The starting design is a nanobody directed at a heavy-metal-associated domain-containing protein from Rhizobacter sp. All structures and outcomes here are computer predictions, not measurements.

Target: MITFKVRDMFSSRSAGTIVKSVKALDSGARVRVNMETHSVEIEPSWARPDALREAIGKAGFTPGLAKVSPPKPPFASDVDLSLP

Starting nanobody: QVQLVESGGGLVQAGGSLRLSCVVSGSISSDYLMGWYRQAPGKQRELVAAIGGAGRANYVDSVKGRFTISKDNAKKTVYLQMNSLKPEDTADYFCNLVDVRVEGDEVWGQGTQVTVSS

Predicted starting complex, target first:
Amino acid sequence: MITFKVRDMFSSRSAGTIVKSVKALDSGARVRVNMETHSVEIEPSWARPDALREAIGKAGFTPGLAKVSPPKPPFASDVDLSLP
Amino acid sequence: QVQLVESGGGLVQAGGSLRLSCVVSGSISSDYLMGWYRQAPGKQRELVAAIGGAGRANYVDSVKGRFTISKDNAKKTVYLQMNSLKPEDTADYFCNLVDVRVEGDEVWGQGTQVTVSS
């Protein structure tokens, strides 16, 4: 799991823009957003941490460095990333 | 050693405008985020607007369209232009700088008071 702190992500619109940019890079990626902690958690299918960080930057935000951690148990959506 | 000095606060009537300034002294890394936070009495400090090294600005919804964050790299200064001020904007406003490459590396100013009278 790769996590970025995105302090300038203030709204669900911002989170949606970030998710779209990440999935445009890696369509198989699973993305979880926590608005309370301003965190973007990514389980990539193939993309490397530096490419994921660049995708968030291209979305118009200033992310921190990637934190690599052990995978969580099967993804449970704690944030509504599935909005139609 | 980086230091931040805010100025431009004061008393203003509702509907009025103020411009806050945050002057940065010392060396700034190239990968940074600067922001304005505010704290009303008895409330938690909240981020209001932020601007990255590339100049991209982001805002909370309650101030969007009224507040503008900008920077002048030559003067090492970040501004918050506050228009159409409301009494609920009354707070201490703080400038913050984060080197986004270094976890927990942030600098705070001392704050500047903004009071909006009805």

Numbering runs sequentially along each chain, without an antibody scheme, and residues belong to the binder unless marked as the target's.

The nanobody sits mostly against target loops. In CDR1, D31 forms a salt bridge with helical target R53, and L33 rests on target R7 and D8. In CDR2, R56 lies against target G60, while N58 hydrogen-bonds to target D8 and contacts target F10 and F61. In CDR3, V98 meets target R7, V100 covers target T62, P63 and G64, and R101 reaches target L65. Framework L47 and V60 lean on target F10, and K64 lies near the similarly charged target R13.

Each round makes changes to the reference, the best design so far, and is judged against it.

Q: Y59 in CDR2 grazes target F10, and V100 covers target T62, P63 and G64. Is predicted binding enhanced by Y59E+V100S?

A: No, it is diminished, and no reliable pose emerges. Serine may offer the target loop too little nonpolar surface, but the new charge at 59 could also be responsible.

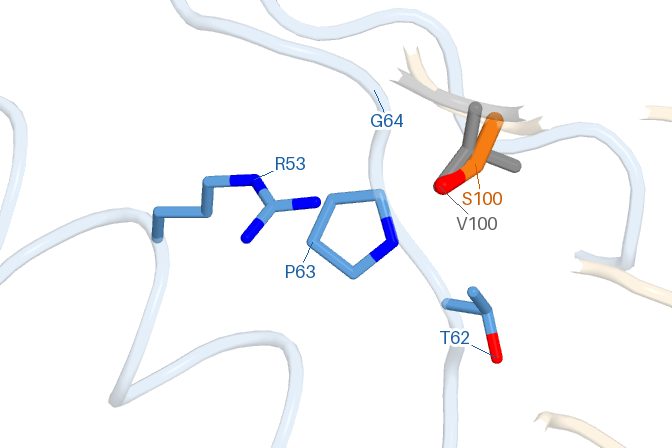
V100S is shown with target R53, T62, P63 and G64, with the old side chain gray, the new one orange and target residues blue. Dashes in these pictures mark polar contacts in a single prediction; only those that persist from model to model count as bonds in the text.

Q: G52 in CDR2 only brushes target T62, while R56 lies against target G60. Is G52V+R56Y predicted to be a stronger binder than the reference?

A: No, weaker, and its placement is uncertain. Valine adds bulk where there was no side chain, and tyrosine is less flexible than arginine, so either might crowd this loop.

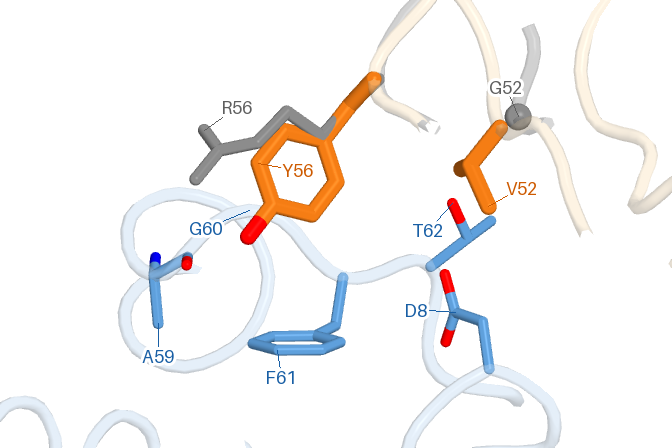
G52V+R56Y is laid onto the earlier pose, near target D8, G60, F61 and T62.

Q: V98 rests against target R7. Does V98D retain less predicted affinity than the reference?

A: No, it retains about the same. D98 forms a salt bridge with target R7, as does E106. The charge pairing may only repay the cost of taking water away from aspartate and giving up valine's nonpolar contact. V98 stays.

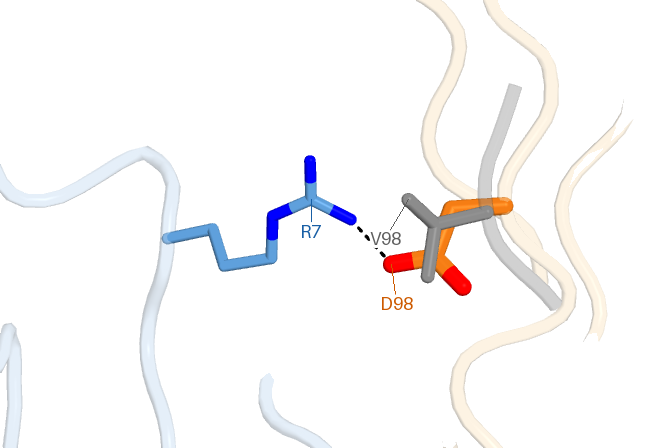
V98D is shown beside target R7.

Q: E106 in CDR3 makes only glancing contact with target R7. Does E106Q enhance predicted binding?

A: No, it is essentially unaltered. Q106 has no lasting contact with the target, and the negative charge it replaces seems to contribute little. E106 stays.

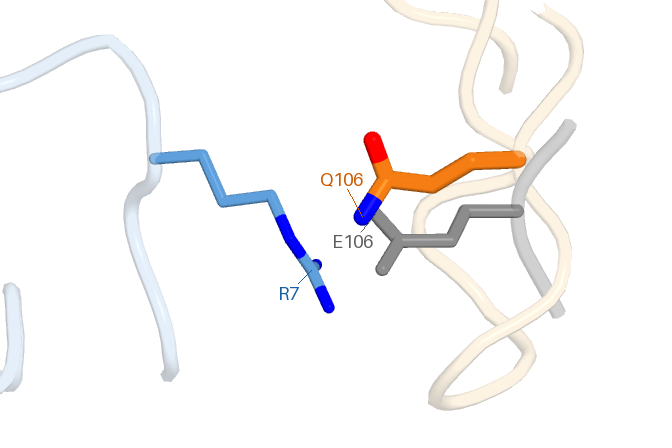
E106Q is shown with target R7.

Q: A50 in CDR2 just reaches target D8 and F10, and R56 contacts target G60. Is A50V+R56A expected to bind more strongly?

A: No, the two designs are about equivalent. V50 settles against target D8 and F10, and A56 still meets target G60. L33 picks up target T62, but V60 loses target F10. Gains and losses may cancel, and neither change is kept.

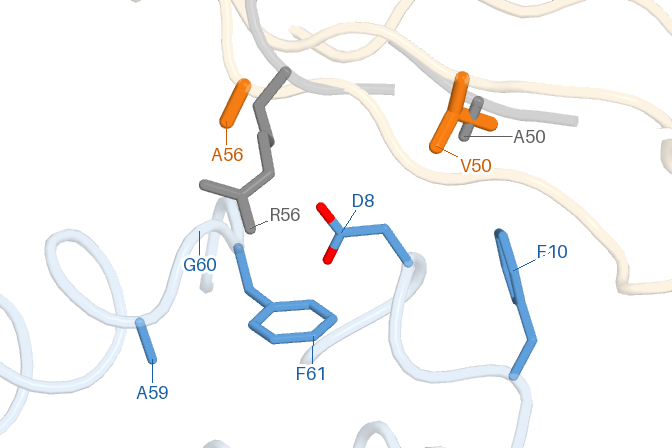
A50V+R56A is shown among target D8, F10, G60 and F61.

Q: L33 lies against target R7 and D8. Does L33S hold less predicted affinity than the reference?

A: Yes, far less, and the model finds no dependable pose. Small, polar serine probably cannot fill the space that leucine occupies against these target side chains.

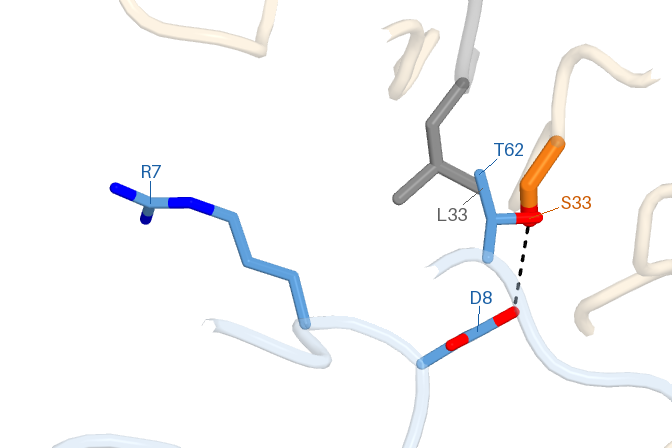
L33S is shown with target R7, D8 and T62.

Q: L33 contacts target R7 and D8, while Y59 skims target F10. Is predicted binding enhanced by L33Q+Y59F?

A: No, it is greatly diminished, with no trustworthy pose. Glutamine is closer to leucine in size but ends in a polar amide. The previous round makes position 33 the likelier cause, although Y59F is not tested separately.

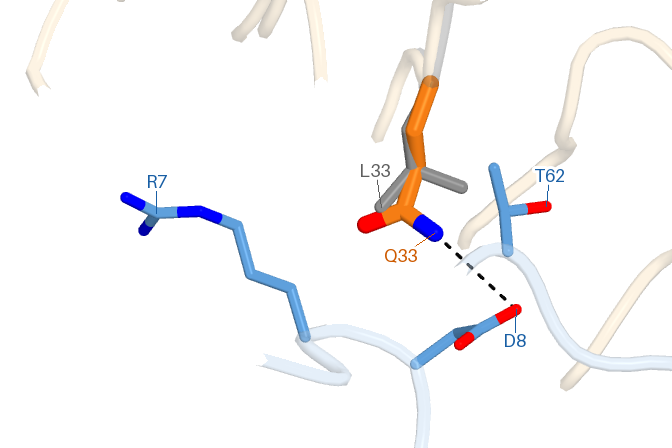
L33Q is shown with target R7, D8 and T62.

Q: Y59 and E106 make light contact with target F10 and R7, respectively. Is Y59G+E106Y a stronger predicted binder?

A: No, weaker, and it cannot be placed with confidence. Such light contacts do not explain the loss. Glycine might loosen the strand carrying N58, or tyrosine might fit poorly at 106.

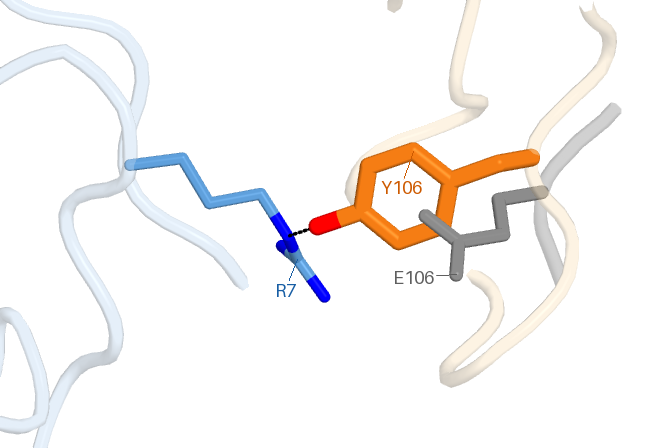
E106Y is shown with target R7.

Q: Y32 in CDR1 grazes target T62, and N58 hydrogen-bonds to target D8 while contacting target F10 and F61. Does Y32H+N58W retain less predicted affinity?

A: Yes, much less, and the pose is unresolved. Tryptophan is probably too large to reproduce the fit of asparagine's compact amide, though Y32H may add to the damage.

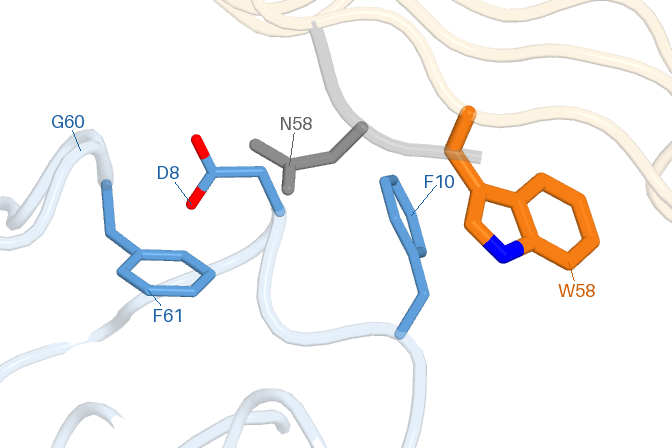
N58W is shown among target D8, F10, G60 and F61.

Q: N58 again starts from its hydrogen bond to target D8 and its contacts with target F10 and F61. Does N58Y alone enhance predicted binding?

A: No, it is diminished, without a convincing pose. Neighboring target phenylalanines might seem to invite another ring, but both aromatic replacements suggest that the site prefers a small hydrogen-bonding group.

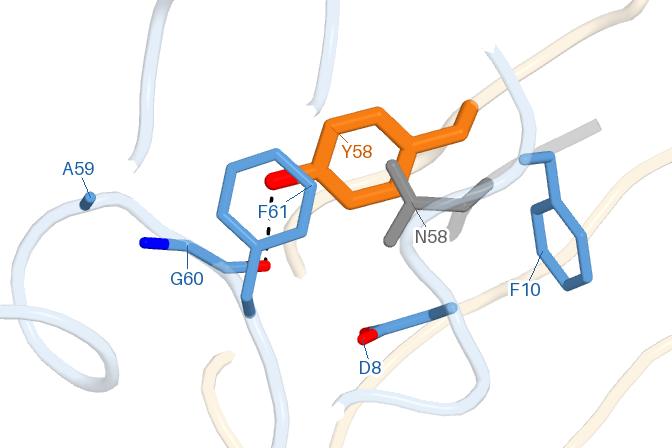
N58Y is shown among target D8, F10, G60 and F61.

Q: L33 rests on target R7 and D8, and R101 on target L65. Is L33F+R101V predicted to outbind the reference?

A: No, it is far weaker, with no settled placement. Phenylalanine keeps position 33 nonpolar, but its broad ring may not fit. Shortening residue 101 could also matter.

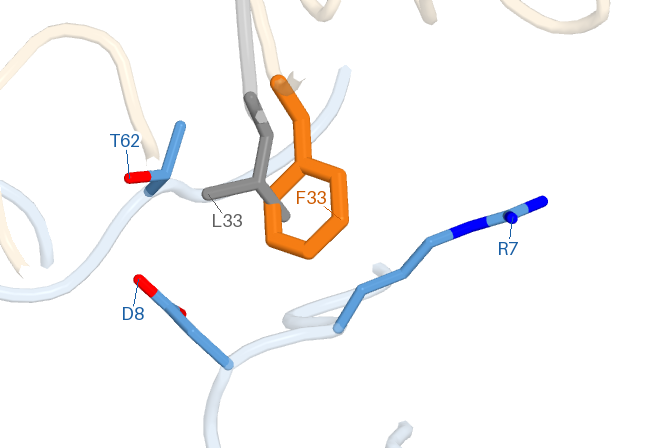
L33F is shown with target R7, D8 and T62.

Q: D31 pairs with target R53, and V100 covers target T62, P63 and G64. Does D31E+V100Y retain less predicted affinity?

A: No, it holds far more and becomes the reference. E31 keeps the salt bridge, and Y100 lies on target P63 and G64. L33 gains target T62 and E106 pairs with target R7, while R101 leaves target L65. Proline and glycine offer a plausible resting place for an aromatic ring, but this round cannot divide the credit between the changes.

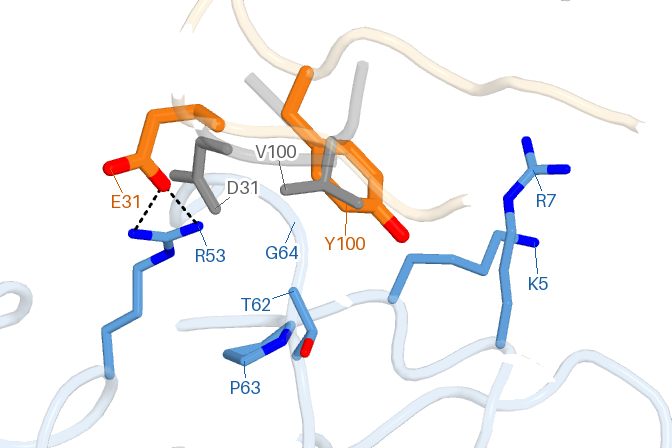
D31E+V100Y is shown with target R53, T62, P63 and G64.

Q: R56 now hydrogen-bonds to the backbone of target G57 and contacts target G57, G60 and F61. Y100 covers target P63 and G64. Is predicted binding enhanced by R56N+Y100H?

A: No, it is diminished. N56 hydrogen-bonds to target T62 and the backbone of target G60, which it still rests against, but no longer reaches target G57. H100 stays on target P63 and G64. The smaller, more polar ring or the shorter, uncharged residue 56 may cost more than the new hydrogen bonds return.

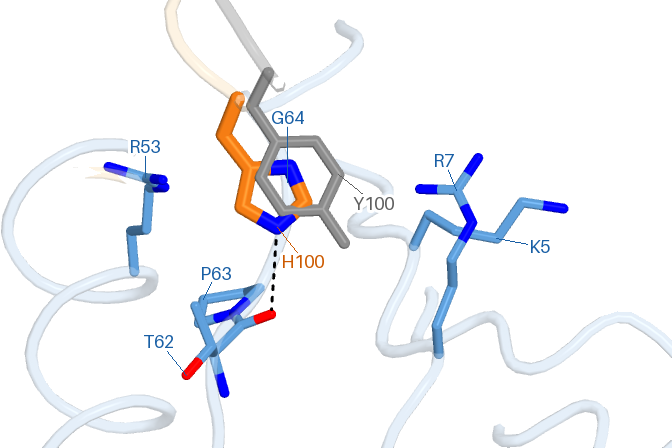
Y100H is shown with target T62, P63, G64 and nearby residues.

Q: V98 still leans on target R7. Is V98G a stronger predicted binder than the reference?

A: No, far weaker, and no reliable pose is found. Aspartate was tolerated here in the starting design, so the likely problem is having no side chain, which removes the contact and may make CDR3 too flexible.

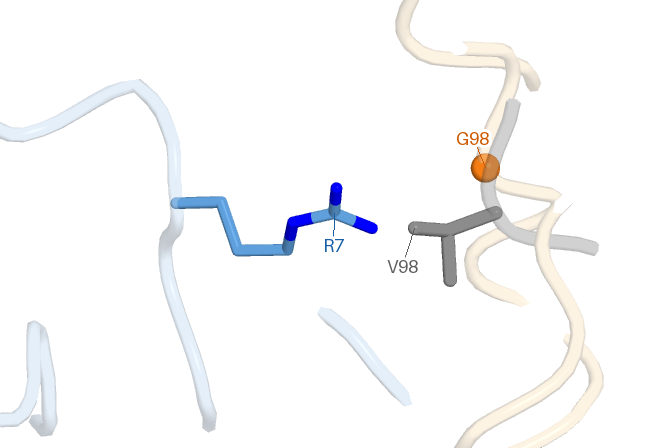
V98G is shown beside target R7.

Q: R56 bonds to the backbone of target G57 and contacts target G60 and F61, while Y100 lies on target P63 and G64. Does R56K+Y100F retain less predicted affinity?

A: No, it holds more, and both changes carry forward. K56 keeps the backbone hydrogen bond and the contact with target G60. F100 covers the same target residues as tyrosine, so the hydroxyl appears dispensable. A less polar ring or a slimmer positive side chain could explain the gain.

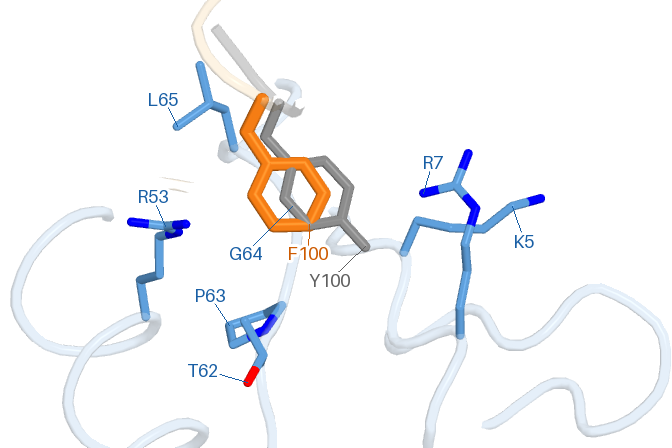
Y100F is shown with target P63, G64, L65 and nearby residues.

Q: In this reference, E106 has no persistent contact with the target. Does E106Q enhance predicted binding in this setting?

A: No, it is again essentially unaltered. Q106 just brushes target R7. The salt bridge from E106 comes and goes between designs and appears to be optional. The reference stands.

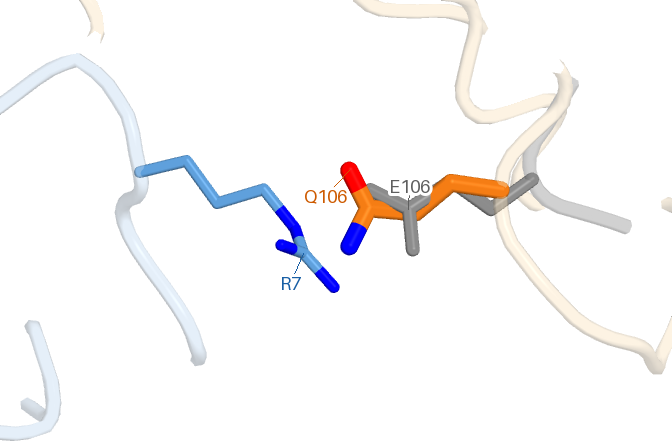
E106Q is shown with target R7.

Q: Y32 lightly touches target T62, and V98 rests on target R7. Is Y32E+V98I expected to be a stronger binder?

A: No, far weaker, with an uncertain pose. Isoleucine may overfill a spot that accepts valine or aspartate. Alternatively, losing the ring at 32 may unsettle CDR1, since the other variant lacking Y32 also fared very poorly.

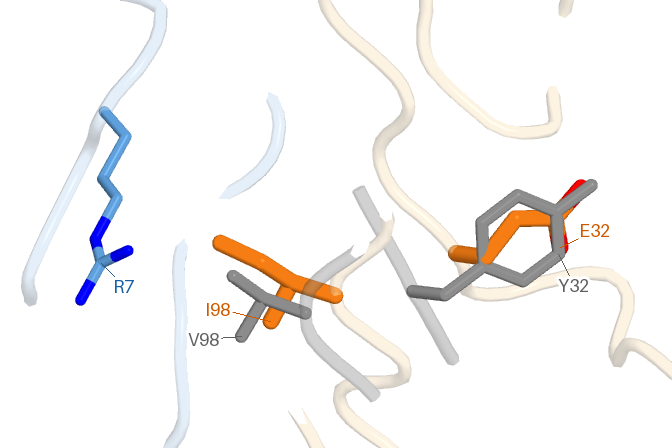
Y32E+V98I is shown with target R7.

Q: E31 forms a salt bridge with target R53. Does E31D, which restores the starting residue, retain less predicted affinity?

A: No, it holds more and becomes the reference. D31 keeps the salt bridge, L47 gains target R7, and L33 loses target D8. The shorter acid may make the same pairing with less flexibility to give up. This also suggests that V100Y drove the earlier gain from D31E+V100Y.

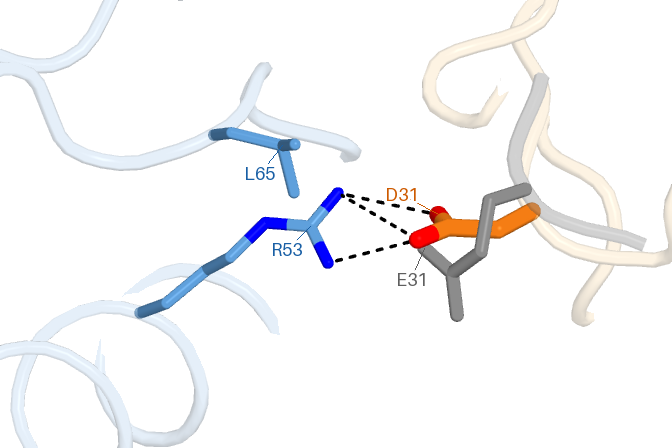
E31D is shown with target R53 and L65.

Q: L33 now sits against target R7 and T62. Is predicted binding enhanced by L33I?

A: No, it is greatly diminished, and the model cannot place the binder reliably. Isoleucine matches leucine in size and nonpolar character but branches nearer the backbone. Together with the other replacements at 33, this points to a need for leucine's particular shape.

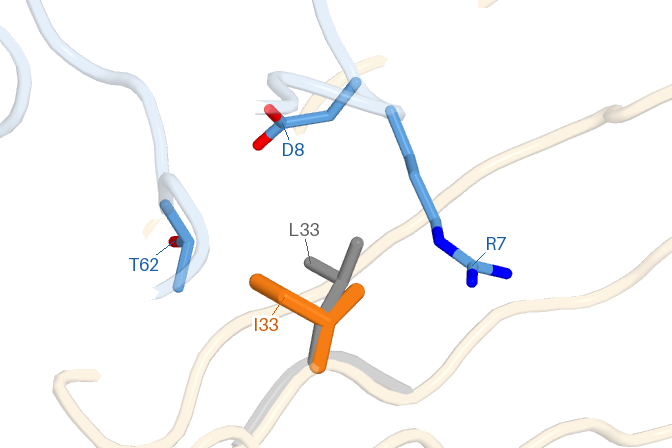
L33I is laid onto the earlier pose, with target R7, D8 and T62.

The best design overall is the reference left by E31D, which differs from the start by R56K+V100F. It has a confidently modelled interface and is predicted to bind far better than the starting nanobody.

Final nanobody: QVQLVESGGGLVQAGGSLRLSCVVSGSISSDYLMGWYRQAPGKQRELVAAIGGAGKANYVDSVKGRFTISKDNAKKTVYLQMNSLKPEDTADYFCNLVDFRVEGDEVWGQGTQVTVSS

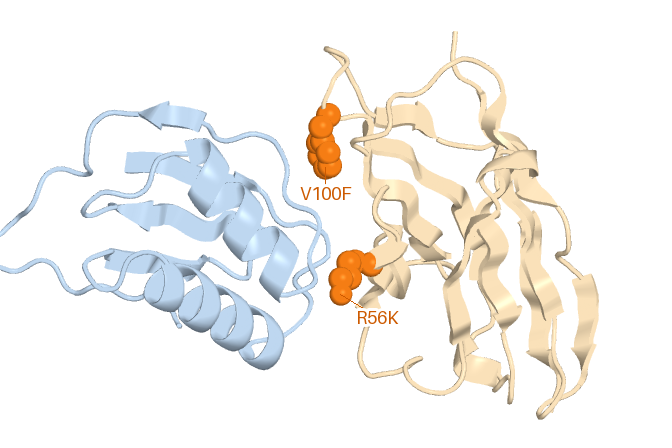
The final complex shows the target in pale blue and the binder in pale orange, with the side chains changed by R56K+V100F as orange spheres.

Against this target, the predictions favor close-fitting side chains at a few positions. They favor leucine at 33, against target R7 and T62, and asparagine at 58, which in the final design hydrogen-bonds to target D8 and the backbone of target G60 beside target F10 and F61. At 100 they favor a largely nonpolar aromatic ring, with phenylalanine covering target P63, G64 and L65. Lysine at 56 suits target G60, although it was only tested together with that phenylalanine. Aspartate is preferred to glutamate at 31, opposite target R53, and position 98 needs a modest side chain such as valine or aspartate. Framework L47 and V60 complete the contact with target F10.

The predictions argue against replacing L33, placing large rings at 58 or putting glycine at 98. Y32 and Y59 are safest kept, though they were only changed in pairs. Extra charge pairing with target R7 brings no clear predicted benefit. K64 and R101 remain near the like charges of target R13 and R53, respectively, and no round isolates whether relieving either would help.